Binder variants against a winged helix family transcriptional regulator

The target was a winged helix family transcriptional regulator from the Terrabacteria group, possibly a single domain of it.

Target sequence: MPVELTYKEFELLRFMAARPGKVFTRETLLEQVWGYDYFGGARTVDVHIRRIRSKIEREGRTYIRTVRGVGYIFEPLENPDPHLAGGDPAPKGPSH

Starting minibinder sequence: SNKEYIFELLASIYKENPSIPVEAFARAIAPLGLSIEENKELLEKYGVEPTDELVRLYDEFRNQ

Modelled complex:
Amino acid sequence: MPVELTYKEFELLRFMAARPGKVFTRETLLEQVWGYDYFGGARTVDVHIRRIRSKIEREGRTYIRTVRGVGYIFEPLENPDPHLAGGDPAPKGPSH
Amino acid sequence: SNKEYIFELLASIYKENPSIPVEAFARAIAPLGLSIEENKELLEKYGVEPTDELVRLYDEFRNQ
Repeated sequence: MPVELTYKEFELLRFMAARPGKVFTRETLLEQVWGYDYFGGARTVDVHIRRIRSKIEREGRTYIRTVRGVGYIFEPLENPDPHLAGGDPAPKGPSH
Repeated sequence: SNKEYIFELLASIYKENPSIPVEAFARAIAPLGLSIEENKELLEKYGVEPTDELVRLYDEFRNQ
């Protein structure tokens, strides 16, 4: 199946993939990928991460992990531990 | 290695999304730090034509 990403989804992915192993808060991702003057909420990041993951994390491959209470990390794994497959839920909103 | 897994992902996306310009793809793979020859080898392995434009852009962006 084709992996179809919007341009913003691709921009978010490439920003994180350039910096593997670095944990980014939603606020940092929002500022770096959408810009300082973007007034959508940090949930924009969560929605985009979910869409990216649904499109690229198939057949036992994981790339993006949720760091609960903090944000997201790009940490690619092929065939992760089975109890970790499918990724963690999005972190809670920015007030957490 | 993580470099090859990341390259494979980006190449797969580029091949399937004709709206991604070659410049954006080159920018995406540049941080992987591959030599020009390694880049050409992985392009061929994952089915992306290593055109002169793509190789030139890669070389340009990896030096920034």

All structures and changes in binding described here were predicted by computation, and none was measured in a laboratory.

The first variant was N2->M + L10->F, both in the binder's first helix. N2 had no consistent partner, and L10 only grazed target F10. Predicted binding became much stronger, and this variant became the baseline. M2 lay against target P76, which binder I6 no longer touched, while the new ring nestled among target F10, L13, R14 and A17. Fuller coverage of that largely nonpolar patch probably helped, though the two edits were not tested separately.

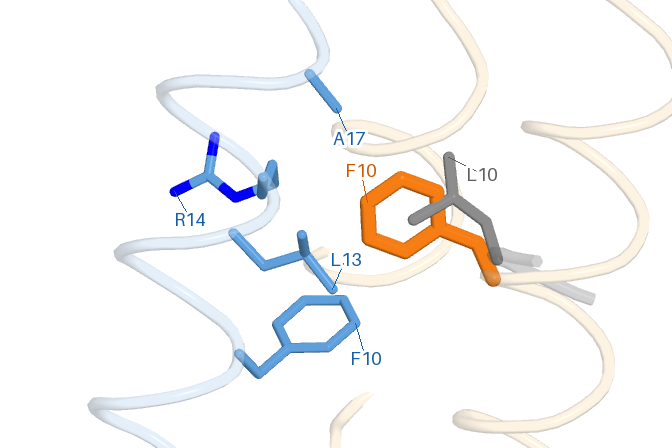
L10->F is shown with the old side chain in gray, the new one in orange, and target F10, L13, R14 and A17 in blue. Here and below, any dashes link polar atoms that lie close in one sampled model; the text follows the consensus of the predictions, so the two can differ.

I13->W changed a first-helix residue that rested against target V3, L5 and F10. Predicted binding was much weaker than for the baseline, so I13 stayed. The variant could not be placed reliably on the target; tryptophan may have been too bulky for the space isoleucine occupied.

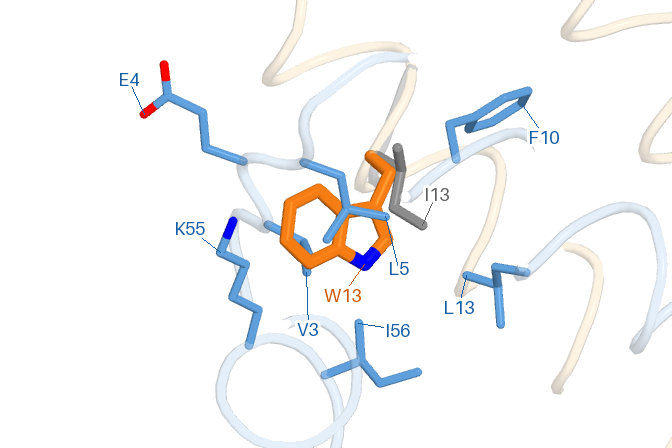
I13->W is overlaid on the earlier pose, with target V3, E4, L5, F10, L13, K55 and I56.

L9->K replaced a first-helix leucine in contact with target L13, I56 and Y63. This made predicted binding much weaker, and the edit was dropped. No dependable binding arrangement emerged, plausibly because burying a charge among those hydrophobic side chains is costly.

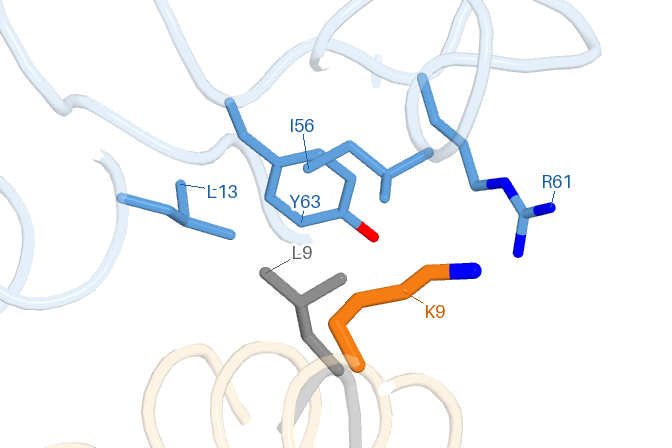
L9->K is shown with target L13, I56, R61 and Y63.

In S12->M + P31->Y, the first-helix serine had brushed target V3, and the second-helix proline had sat against target A18. The pair gave weaker predicted binding and was not kept. M12 only skimmed target V3 and R58, as Y31 did target R14 and A18. Elsewhere, binder R27 gained a hydrogen bond to target Y7 and a salt bridge to target E11, and binder L32 met target A17. Neither larger side chain seemed to find a snug fit, but the loss could not be assigned to either alone.

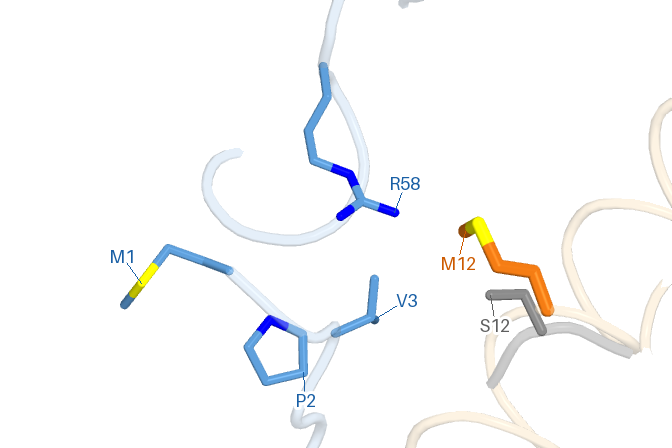
S12->M is shown with target M1, P2, V3 and R58.

F10->Q + E16->R altered two first-helix positions: the ring touching target F10, L13, R14 and A17, and a glutamate against target V3. Predicted binding was much weaker, and the baseline stood. Q10 made only glancing contact with the same patch, while R16 came close to the positive charge of target R58. Lost hydrophobic packing and charge repulsion could both have contributed.

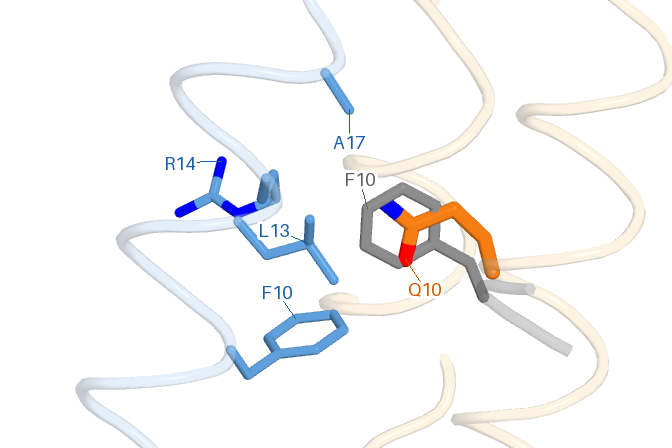
F10->Q is shown with target F10, L13, R14 and A17.

P21->Q lay in the loop between the binder's first two helices, where proline leaned on target Y7. The result was much weaker predicted binding, so P21 remained. The modelled complex was too uncertain to give contacts. Proline may have both stiffened the loop and offered the tyrosine a nonpolar face, roles that flexible, polar glutamine fills poorly.

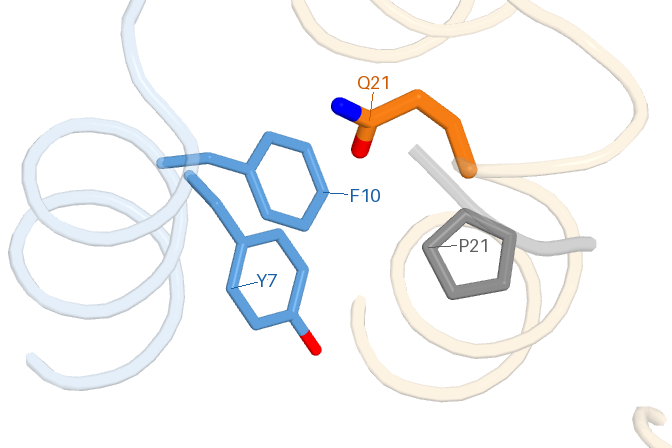
P21->Q is overlaid on the earlier pose, with target Y7 and F10.

L9->V returned to the leucine beside target L13, I56 and Y63. Predicted binding came out much weaker, and leucine was retained. The binder had no reliable placement. Since valine is also nonpolar, its shorter reach or its branching near the backbone, which suits helices less well, may have been responsible.

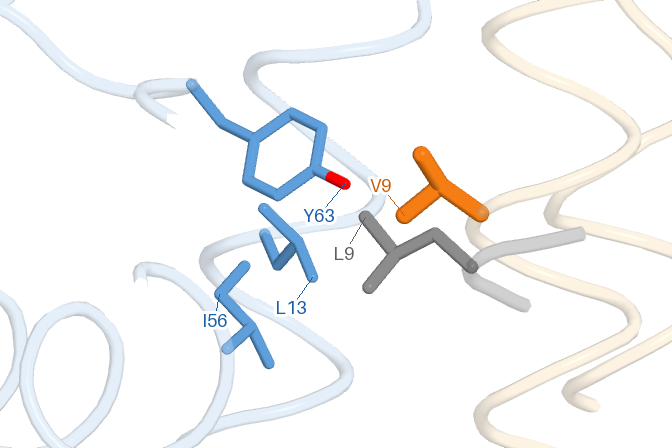
L9->V is shown with target L13, I56 and Y63.

A24->G removed a second-helix methyl group that touched target Y7. Predicted binding was stronger, and the edit joined the baseline. G24 made only light contact with target F10 and R14. The helix may have settled more comfortably without the methyl, but the contacts alone did not explain the gain.

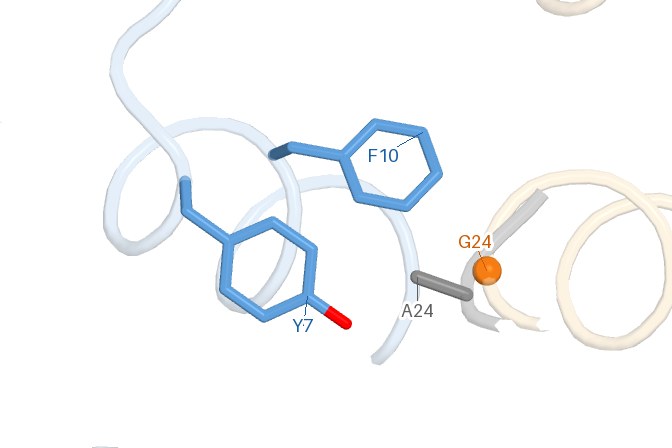
A24->G is shown with target Y7 and F10.

L9->R replaced the leucine that, in this baseline, contacted target I56, Y63 and F74. With weaker predicted binding, the variant was set aside. The binder adopted a different pose, with R9 against target F10. As with lysine, the leucine's hydrophobic site probably accommodated a charge poorly.

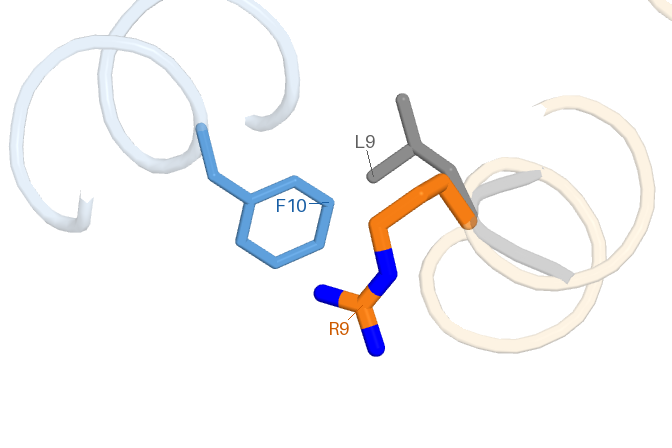
L9->R is shown with target F10, the old binder overlaid on the new pose.

M2->F exchanged the methionine lying against target P76. Predicted binding weakened, and M2 stayed. The ring reached target P20 as well as P76, and binder I13 gained contact with target I56. These added contacts left the loss unexplained.

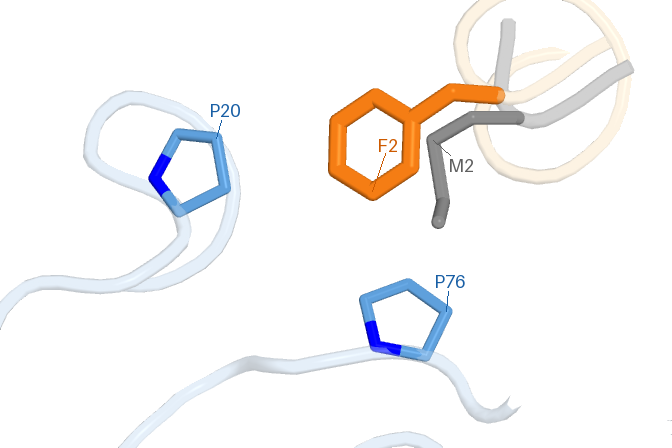
M2->F is shown with target P20 and P76.

S1->F changed the binder's N-terminal residue, which had no lasting contact with the target. The variant showed weaker predicted binding and was discarded. F1 found no stable partner either, so it may simply have added exposed hydrophobic surface.

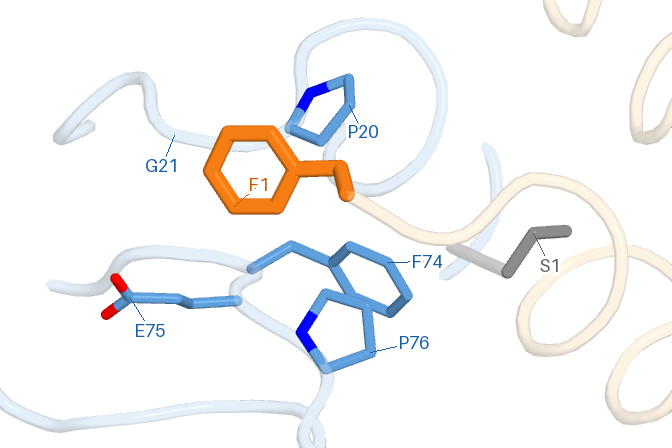
S1->F is shown with target P20, G21, F74, E75 and P76, the old binder overlaid on the new pose.

E8->I + R27->M replaced a first-helix glutamate that grazed target R61 and a second-helix arginine lying along target R14. Predicted binding was essentially unchanged, and the baseline was kept. I8 had no regular partner, M27 preserved the contact with target R14, and binder L9 picked up target L13. Neither charge appeared essential, although opposing effects could have cancelled.

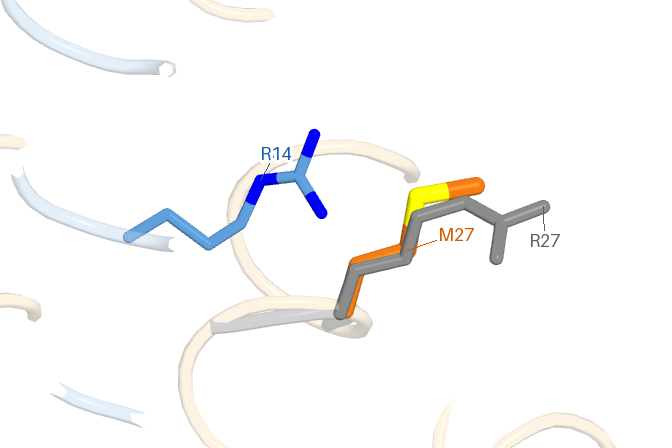
R27->M is shown with target R14.

M2->E + Y5->E changed the methionine on target P76 and a first-helix tyrosine touching target Y63, P76 and P80. Predicted binding stayed about level, and neither edit was carried forward. E2 still rested on target P76, while E5 sat near the like charge of target E78. This tolerance suggested that the start of the helix contributed less than its middle.

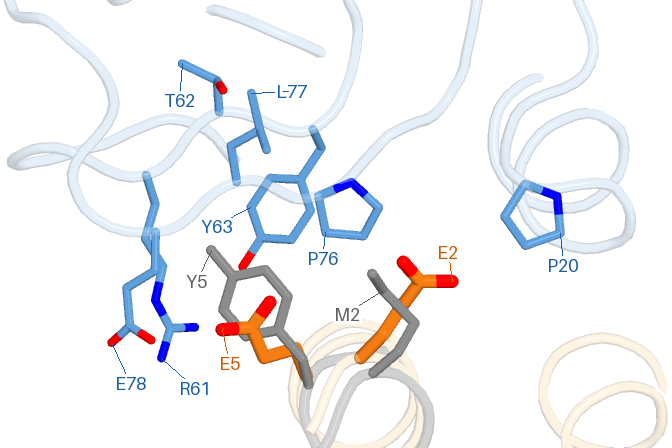
M2->E + Y5->E is shown with target P20, R61, T62, Y63, P76, L77 and E78.

E16->S shortened the residue at the end of the first helix, which then lay against target P2. Stronger predicted binding made this the new baseline. S16 contacted target P2 and V3 and hydrogen-bonded to the V3 backbone. Binder M2 also reached target P20, while binder Y5 lost target Y63 and binder I13 lost target F10. A small hydroxyl side chain probably suited the exposed backbone of this target loop better than a long, charged one.

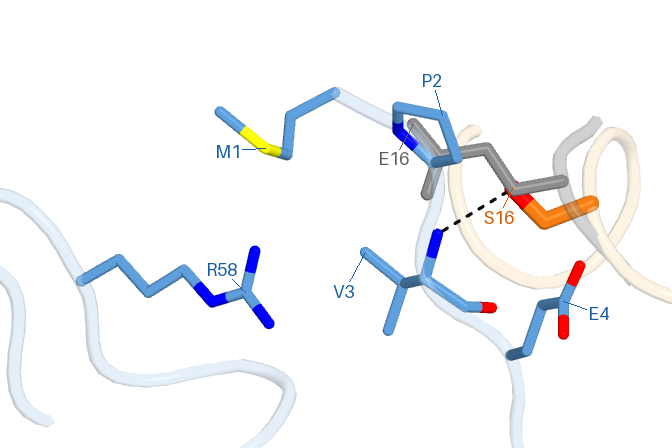
E16->S is shown with target M1, P2, V3, E4 and R58.

F10->Y added a hydroxyl to the binder ring seated among target F10, L13, R14 and A17. Predicted binding was weaker, so phenylalanine stayed. Y10 kept those contacts except target R14; binder L9 lost target F74, and binder I13 regained target F10. The polar hydroxyl may have fitted the patch poorly and shifted the neighboring packing.

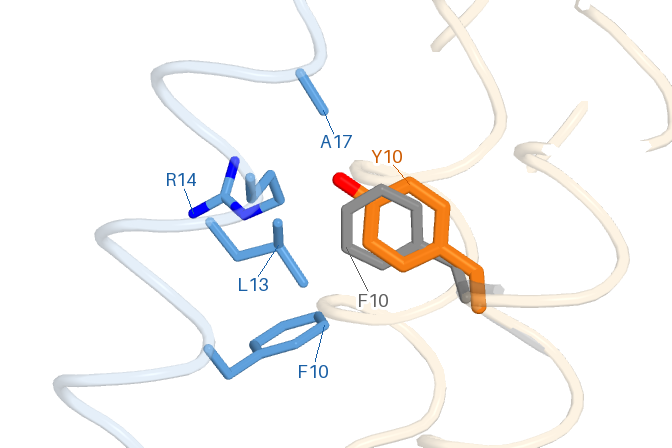
F10->Y is shown with target F10, L13, R14 and A17.

In Y5->E + E37->D, the tyrosine had touched and hydrogen-bonded to target E78, while the third-helix glutamate had no persistent target contact. There was little change in predicted binding, and the baseline remained. E5 again lay near the negative charge of target E78, and D37 stayed unengaged. The tyrosine's hydrogen bond therefore seemed dispensable, perhaps because water could replace it.

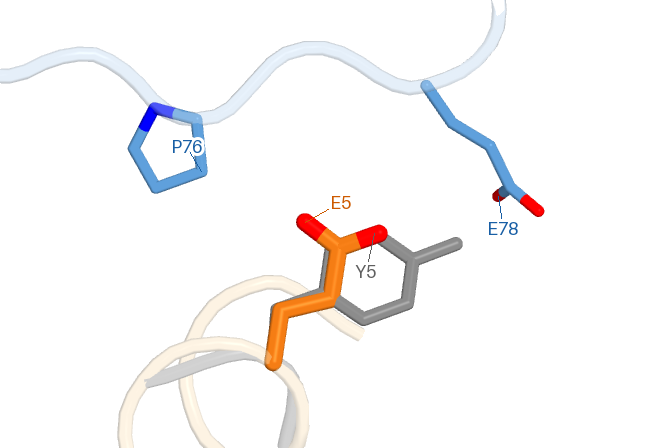
Y5->E is shown with target P76 and E78.

The best design overall carried N2->M + L10->F + E16->S + A24->G. Its predicted binding was much stronger than that of the starting design, and its interface was modelled with confidence.

Final sequence: SMKEYIFELFASIYKSNPSIPVEGFARAIAPLGLSIEENKELLEKYGVEPTDELVRLYDEFRNQ

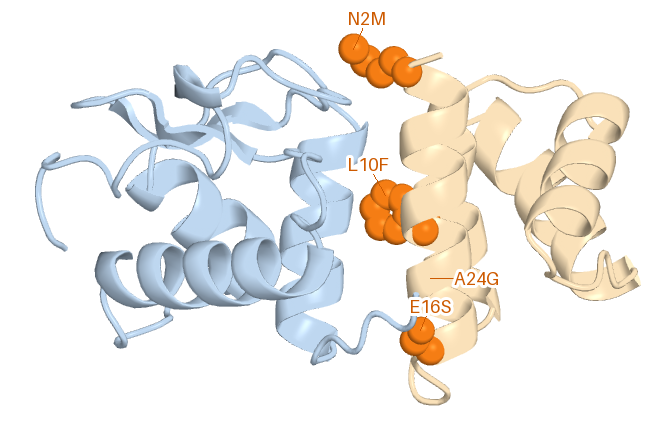
The final complex is shown with the target in pale blue, the binder in pale orange, and side chains that differ from the start as orange spheres.

The predictions favored a closely fitted hydrophobic face on the binder's first helix: leucine at 9 against target I56, Y63 and F74, phenylalanine at 10 against target F10, L13, R14 and A17, and isoleucine at 13 against target V3 and L5. Beside that face, they favored serine at 16, which joined the untested binder N17 in hydrogen-bonding to the backbone of the target's N-terminal loop. They also preferred proline at 21 against target Y7, and glycine over alanine at 24. Binder positions 5, 8, 27 and 37 tolerated the paired edits tried, and position 2 accepted methionine or, in a pair, glutamate.

The changes to avoid, according to the predictions, were a positive charge or valine at binder position 9, tyrosine at 10, tryptophan at 13, glutamine at 21, and phenylalanine at 1 or 2. Glutamine at 10 with arginine at 16 was also disfavored, as was added bulk at 12 and 31 together. Overall, the modelled target preferred nonpolar side chains of matching size at the center of the interface and gained nothing from the larger ones tried around its rim.